The target here is a bacterial 4-vinyl reductase 4VR domain-containing protein, and the chain shown may be only one domain of it.

Target sequence: MQLVLDHKFDQKTGRHFINDTQIVFHCHHFTTLYTQLAIDAGKTALLANVAEENFLKILTDYYKQHGIESLDDKIEIACQYYSAIGLGTLEVCFIGKYSGEVKSANSHIEMGWIKKWSKYDKSVNYIGCGYVAAMFSAIFDNPLNSFHVEETKSIVKGDEYTMFKVVKN

Starting binder, a 75-residue minibinder: GNSLIDKFAKSALKQIQSDPDYQNPEVKKEMKQIIDKAKKKFPKDIKDEDEDLQKELLQELWFDFGALFSSPYFQ

Backbone model:
């Protein structure tokens, strides 16, 4: 199934909208700034939760508006949307109601981090963790905060690719 | 103490000072306006247990900084 975006851009304010919901396209300046703000304030879990809330609304509204019901179609749309907003690529290794594993072979958010700050000894892709939590909640019709997501491999730490492990709370 | 908004403001200032891409005076002005708006809208001392209010602050910054970096000033 192919993602369809009813995208509007307000050039005067720089604001993007999908189906009348304001969204953010994620250039590396935004993602590195916003992530570093959360790190410096000790609020990285809250950053992931903000990202989860925003993406859960977008995916849930999209599935409802387009009548998307099958597991495979929901997965395809969620992976395509991640790429469309500039975060990178996602590939589901496995996915179930209670757990999963999702790979990012091309993590644009983390490539941007490396470009600005070089490699790091900790995972920093909290926005990606929020997205993957939102993805599982939207696919399985669960509310916010239903899934815990951990970045178990990270290109920021020198791993070959980025990997998310998902467990239901 | 350092309030949550003050911590964000200090971090944003440090990043502005360290990144040549942020040296445009209009970008600096807009970043300061985003922080000042948040300082006026939110209490100075948001309690750690008030996660809803902390999320509202981060949501405001998410959309305001997102719009800034999509604006003509940043291109």
């Amino acid at each position: 199934m192919q993602l369809v975006l009813d995208h509007k851009f307000d050039q005067k304010t720089g604001r993007h909208f999908i189906n009348d919901t304001q969204i953010v396209f994620h250039c590396h300046h935004f993602t590195t700034l916003y992530t570093q703000l959360a790190i410096d304030a000790g609020k990285t879990a809250l950053l992931a939760n903000v990202a989860e809330e925003n993406f859960l609304k977008i995916l849930t509204d999209y599935y409802k508006q387009h009548g998307i019901e099958s597991l495979d179609d929901k997965i395809e749309i969620a992976c395509q949307y991640y790429s469309a907003i500039g975060l990178g690529t996602l590939e589901v290794c496995f996915i179930g109601k209670y757990s999963g594993e999702v790979k990012s072979a091309n993590s644009h958010i983390e490539m941007g981090w490396i470009k600005k700050w070089s490699k790091y000894d900790k995972s920093v892709n909290y926005i990606g963790c929020g997205y993957v939590a939102a993805m599982f909640s939207a696919i399985f019709d669960n509310p916010l905060n239903s899934f815990h997501v951990e970045e178990t491999k990270s290109i920021v730490k020198g791993d070959e690719y980025t990997m998310f492990k998902v467990v239901k709370n | 103490g350092n309030s949550l908004i003050d911590k964000f403001a200090k971090s944003a200032l440090k990043q502005i000072q360290s990144d040549p891409d942020y040296q445009n005076p209009e970008v600096k002005k807009e970043m300061k306006q985003i922080i000042d708006k948040a300082k006026k809208k939110f209490p100075k001392d948001i309690k750690d247990e008030d996660e809803d209010l902390q999320k509202e602050l981060l949501q405001e910054l998410w959309f305001d900084f997102g719009a800034l970096f999509s604006s003509p000033y940043f291109q």

Every structure and every binding effect described below is computed, not measured.

The site on the target is mostly helical, with a few strand and loop residues at its edge. Its center is greasy: Val24, Phe30, Leu33, Tyr34, Leu37, Val50, Phe55 and Ile127 offer nonpolar or aromatic surface. Charged residues surround it, with Lys43 and Lys116 positive, Arg15 positive, and Asp40 and Glu53 negative. The binder meets this surface with three helices and some loop residues. In the starting model, helix 3 supplies much of the contact, including Trp62, which reaches nine target residues. Helix 1 lies along the target's Leu37, Asp40 and Ala41. Each step below makes one substitution in the current template, which is the best design so far.

Step one is F8L, in helix 1. In the template, Phe8 rests against the target's Leu37 and Ala41. If we make F8L, do we lose affinity?

Prediction: No, we gain it, so F8L joins the template. Leu8 still meets target Leu37 and Ala41, while binder Leu58 loses its contact with target Tyr34. Perhaps a smaller nonpolar side chain suits this spot better than a bulky ring, though the contacts alone don't show why.

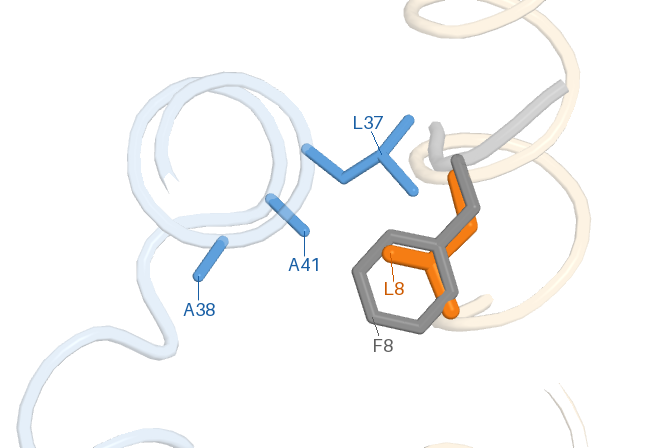
F8L, with the old side chain in gray, the new one in orange and target residues Leu37, Ala38 and Ala41 in blue. Here and below, any dashes link polar atoms that lie close in one sampled model; the description keeps to bonds found in a majority of the models.

The next step stays at this position with L8A. Leu8 now covers the target's Leu37 and Ala41. Is L8A expected to be affinity-enhancing or affinity-reducing?

Prediction: Expected to be reducing, by a large margin, so the template keeps Leu8. Ala8 still reaches target Leu37 but not Ala41. Elsewhere, Tyr22 exchanges a hydrogen bond with target Lys116 for contact with His29, and Met31 loses target Leu33. The likely reason is size: alanine offers too little nonpolar surface here.

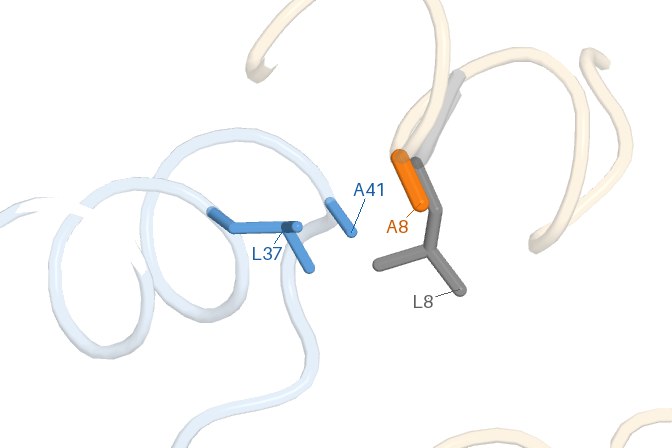
L8A beside target residues Leu37 and Ala41.

Now we move to helix 3 and Q54Y. Gln54 hydrogen-bonds to the target's Lys43 and lies against Leu46. Would Q54Y be a gain or a loss for binding to the target?

Prediction: A loss, and a large one; the template is unchanged. The model doesn't place Tyr54 with confidence, so there are no new contacts to interpret. A plausible cause is that tyrosine's bulkier aromatic side chain is a poor replacement for glutamine beside Lys43.

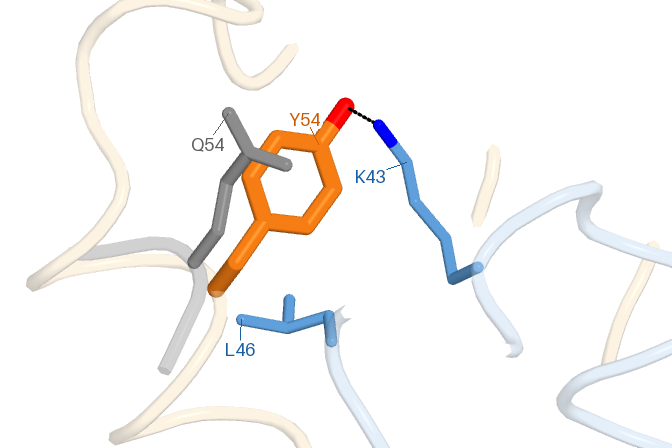
Q54Y beside target residues Lys43 and Leu46.

Gly66, also in helix 3, has only slight contact with the target's Val24 and Phe30. The substitution is G66L. If we make it, do we lose affinity?

Prediction: Yes, affinity falls far, and Gly66 stays in the template. Leu66 does make fuller contact with target Val24 and Phe30, but Trp62 loses Ala51 and Phe55, and Gln59 loses its hydrogen bond to target Asn54. It seems that the added bulk disturbs better contacts nearby.

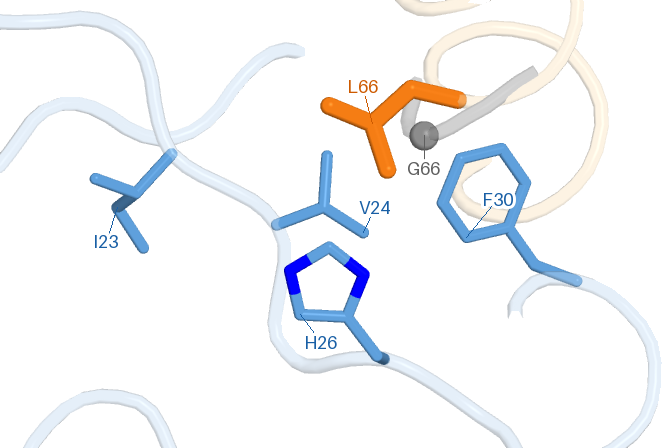
G66L beside target residues Ile23, Val24, His26 and Phe30.

Leu58 sits in the middle of helix 3's contact surface. Its side chain touches the target's Leu46 and Val50, and its backbone hydrogen-bonds to Tyr34. Is L58M expected to be affinity-enhancing or affinity-reducing?

Prediction: Expected to be enhancing, so the template now carries L58M as well as F8L. Met58 keeps the backbone hydrogen bond and the Leu46 contact, gains target Tyr34 and gives up Val50; Lys55 also loses Val50. Methionine's long, flexible, nonpolar side chain may suit this surface, but the contacts are traded rather than added, so they don't fully explain the gain.

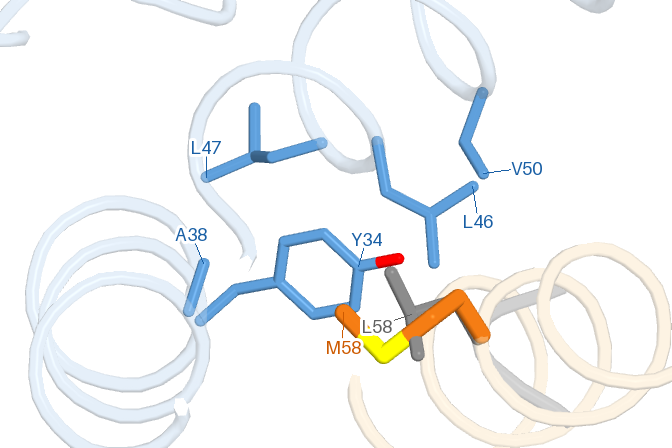
L58M beside target residues Tyr34, Ala38, Leu46, Leu47 and Val50.

Asp21 lies in the loop after helix 1. It touches and hydrogen-bonds to the target's His29, and forms a salt bridge with Lys116. Would D21E be a gain or a loss for binding to the target?

Prediction: Neither one; the template keeps Asp21. Glu21 hydrogen-bonds to target His28 and His29 and still touches His29, but its salt bridge with Lys116 is gone. Gln15 picks up a hydrogen bond to that lysine. The negative charge is the same, and the exchanged contacts may roughly balance.

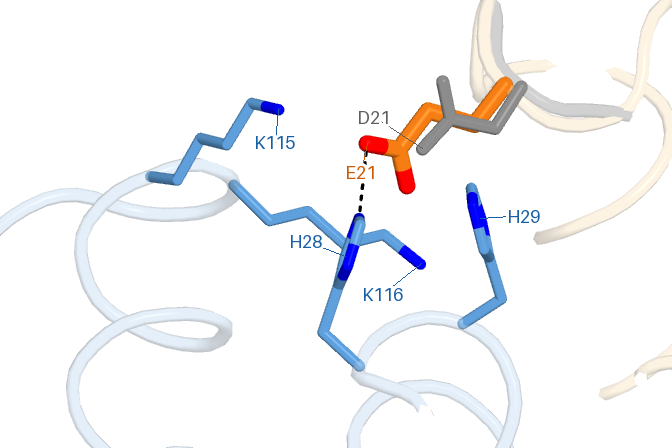
D21E beside target residues His28, His29, Lys115 and Lys116.

Near the end of helix 1, Ser18 only grazes the target's Trp117. The substitution is S18E. If we make it, do we lose affinity?

Prediction: No, affinity is kept, without improving, and the template stays as it is. Glu18 settles on no lasting contact with the target. That fits a position at the margin of the interface, where a larger, charged side chain finds no partner.

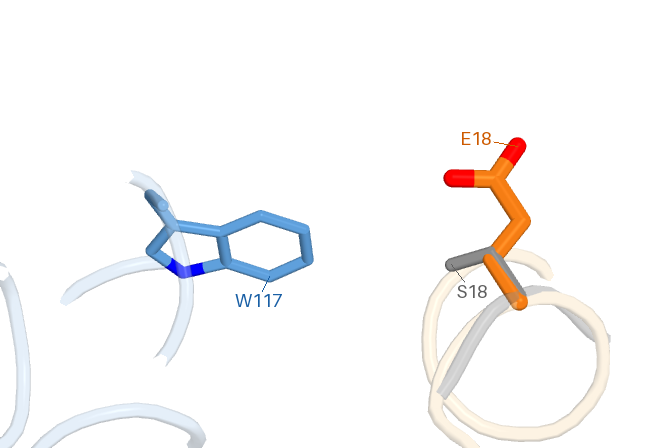
S18E beside target residue Trp117.

Ala67, in helix 3, lies close to the target's Thr13, Gly14 and Arg15 with little real contact. Is A67E expected to be affinity-enhancing or affinity-reducing?

Prediction: Expected to be neither, so Ala67 remains in the template. Glu67 now lies against target Arg15, its opposite in charge, but the model shows no salt bridge between them. Two other links disappear: Asp48 with target Lys43, and Ser70 with His16. The new contact may be offset by those losses.

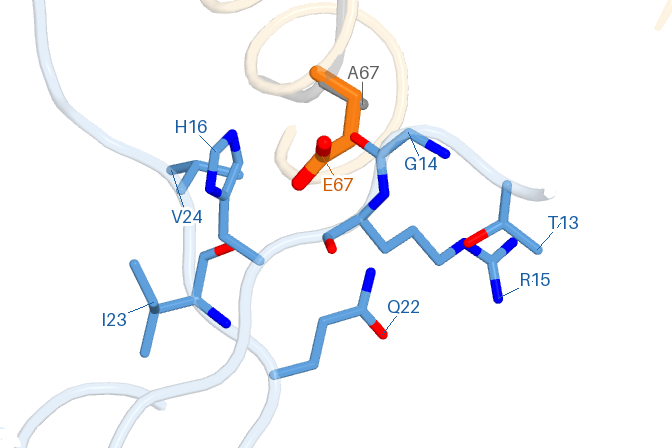
A67E beside target residues Thr13, Gly14, Arg15, His16, Gln22, Ile23 and Val24.

Phe69 is farther along helix 3, against the target's Cys27, His29, Phe30 and Leu33. The substitution F69Y keeps the ring and adds a hydroxyl. Would it be a gain or a loss for binding to the target?

Prediction: A loss, so the template keeps Phe69. Tyr69 holds on to target Cys27, Phe30 and Leu33 but loses His29. Phe74 loses His29 too, and the salt bridge between Asp48 and target Lys43 disappears. The likely problem is a polar group added to a largely nonpolar patch.

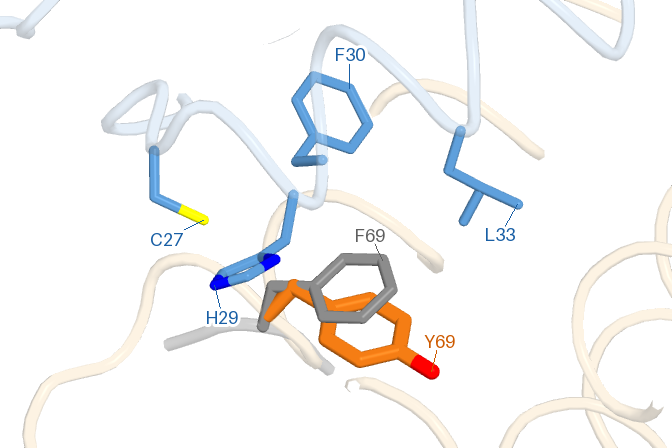
F69Y beside target residues Cys27, His29, Phe30 and Leu33.

Gln59, in helix 3, touches the target's Val50 and hydrogen-bonds to Asn54. Q59N shortens the side chain but keeps its amide. If we make Q59N, do we lose affinity?

Prediction: No, affinity is kept, and the template is unchanged. Asn59 retains the hydrogen bond to target Asn54 but no longer reaches Val50, as might be expected of a shorter side chain. Ala67 makes a new contact with target Arg15.

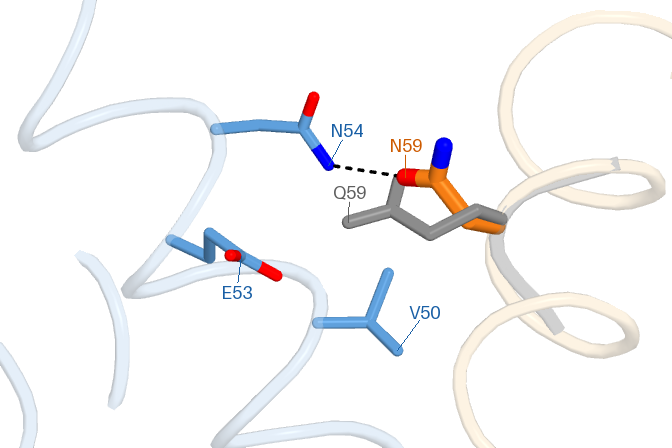
Q59N beside target residues Val50, Glu53 and Asn54.

Lys14, in helix 1, has no lasting contact with the target in the template. K14R replaces one positive side chain with another. Is K14R expected to be affinity-enhancing or affinity-reducing?

Prediction: Expected to be neither, so Lys14 stays. Arg14 does form a salt bridge with target Asp40, as opposite charges can. Asp21 also gains contact with Lys116, while Phe69 loses Cys27. The new charge pair appears to add little overall, and the contacts don't say why.

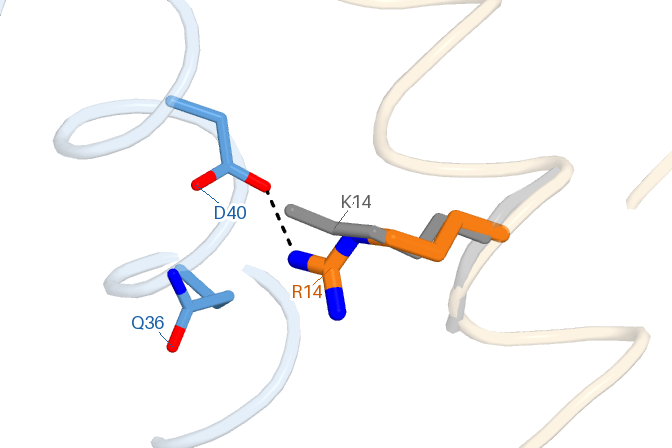
K14R beside target residues Gln36 and Asp40.

We return to position 59 with Q59L. The template's Gln59 still touches target Val50 and hydrogen-bonds to Asn54. Would Q59L be a gain or a loss for binding to the target?

Prediction: Neither one; the template keeps Gln59. Leu59 lies against target Val50 and Asn54 without the hydrogen bond. Around it, Lys55 and Met58 gain Val50 and Gln54 gains Leu46, but Lys55 loses Leu46, and Trp62 and Phe63 lose Asn54. Extra nonpolar contact may make up for the lost polar one.

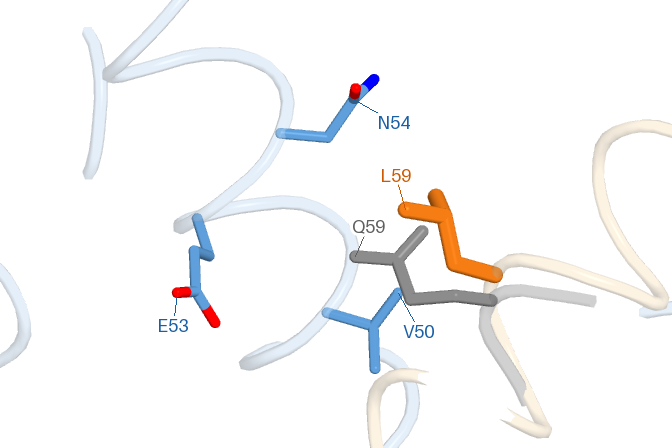
Q59L beside target residues Val50, Glu53 and Asn54.

Trp62 is the broadest contact in helix 3, meeting the target's Val24, His26, Phe30, Tyr34, Val50, Ala51, Asn54, Phe55 and Ile127. If we make W62V, do we lose affinity?

Prediction: Yes, affinity falls, and by a large amount; Trp62 stays in the template. The model gives no reliable placement for Val62, so its contacts can't be read. Valine is much smaller and not aromatic, and probably can't cover the surface that tryptophan does.

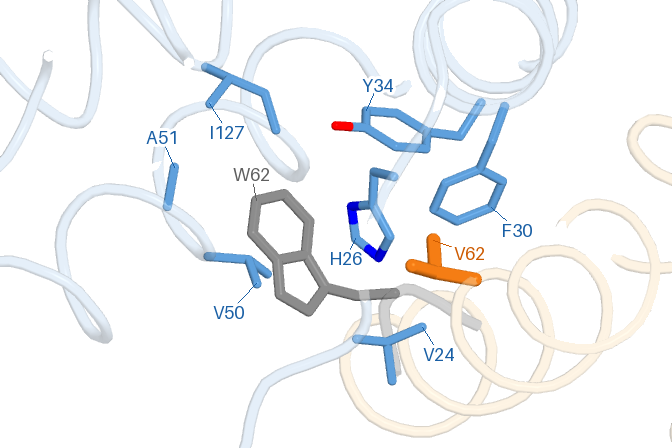
W62V beside target residues Val24, His26, Phe30, Tyr34, Val50, Ala51 and Ile127.

Position 66 comes up again with G66A, the smallest side chain that can be added there. Gly66 has only light contact with the target's Val24 and Phe30. Is G66A expected to be affinity-enhancing or affinity-reducing?

Prediction: Expected to be reducing, so the template keeps its glycine. Ala66 makes fuller contact with target Val24 and Phe30, yet Trp62 and Phe63 lose Asn54 and Met31 loses Leu33. Gains by Tyr22 at His29, Lys55 at Val50 and Trp62 at Leu47 don't appear to compensate. Even one added methyl seems to be too much bulk here.

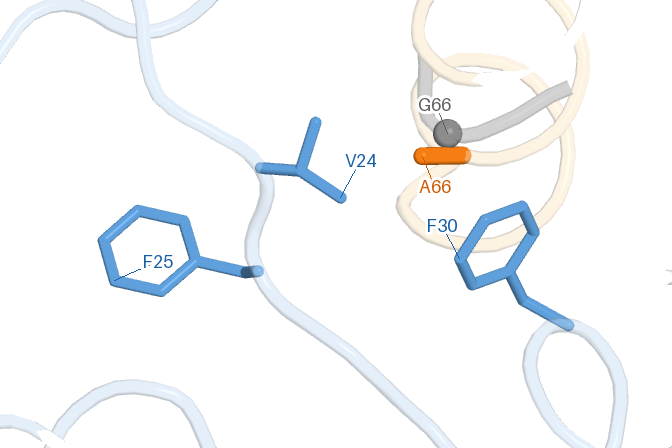
G66A beside target residues Val24, Phe25 and Phe30.

The next step revisits position 67 with A67G, which removes the small side chain near the target's Thr13, Gly14 and Arg15. Would A67G be a gain or a loss for binding to the target?

Prediction: Neither one, and the template keeps Ala67. Gly67 is left with only a light touch on target Gly14. Ser70 still hydrogen-bonds to target His16, now through its backbone instead of its side chain. Alanine had little contact to lose, which may be why its removal matters so little.

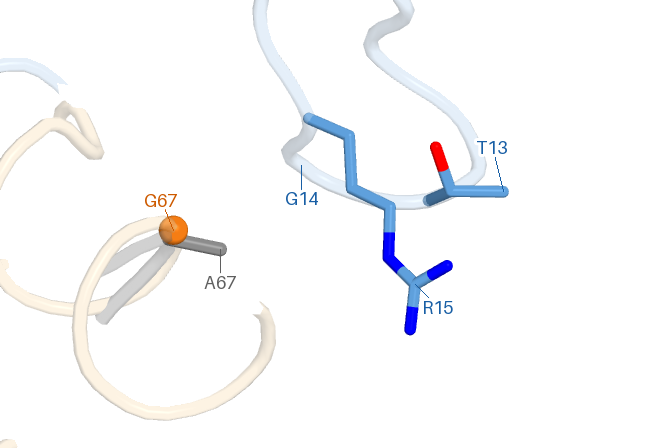
A67G beside target residues Thr13, Gly14 and Arg15.

The best design overall is therefore the starting binder with F8L/L58M, and it is predicted to bind better than the start.

Final binder: GNSLIDKLAKSALKQIQSDPDYQNPEVKKEMKQIIDKAKKKFPKDIKDEDEDLQKELMQELWFDFGALFSSPYFQ

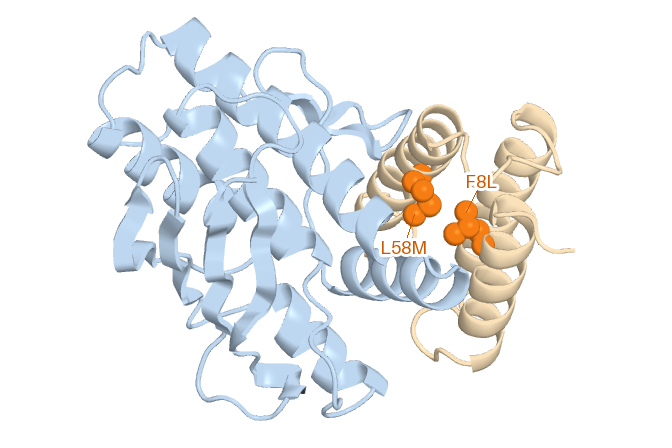
The whole final complex, with the target in pale blue, the binder in pale orange and the side chains changed by F8L/L58M as orange spheres.

What does this target want from a binder? The predictions favor a nonpolar core on helix 3. Trp62 is best kept large and aromatic against the pocket around target Phe30, Tyr34 and Val50, although valine is the only alternative tried. Phe69 is favored over tyrosine beside Phe30 and Leu33, and methionine over leucine at position 58. On helix 1, position 8 favors leucine against target Leu37 and Ala41: phenylalanine is predicted to be weaker, and alanine far weaker.

Space matters as much as contact. Position 66 favors glycine, since alanine is predicted to cost affinity and leucine to cost more, even though both touch the target more fully. At position 54, glutamine beside Lys43 is favored over tyrosine, the only replacement tested.

Other positions look tolerant. Glutamine, asparagine and leucine are predicted to be about equal at position 59, as are alanine, glutamate and glycine at position 67. The single substitutions at positions 14, 18 and 21 also change little. K14R is a useful caution, because a new salt bridge at the rim brings no predicted gain. The binder's charge pairs with target Arg15, Glu53 and Lys116 fit the local charges, but most were never tested directly, so keeping them is sensible rather than proven. Above all, the predictions favor protecting the nonpolar core and avoiding added bulk at position 66, lost bulk at positions 8 and 62, and added polarity at position 69.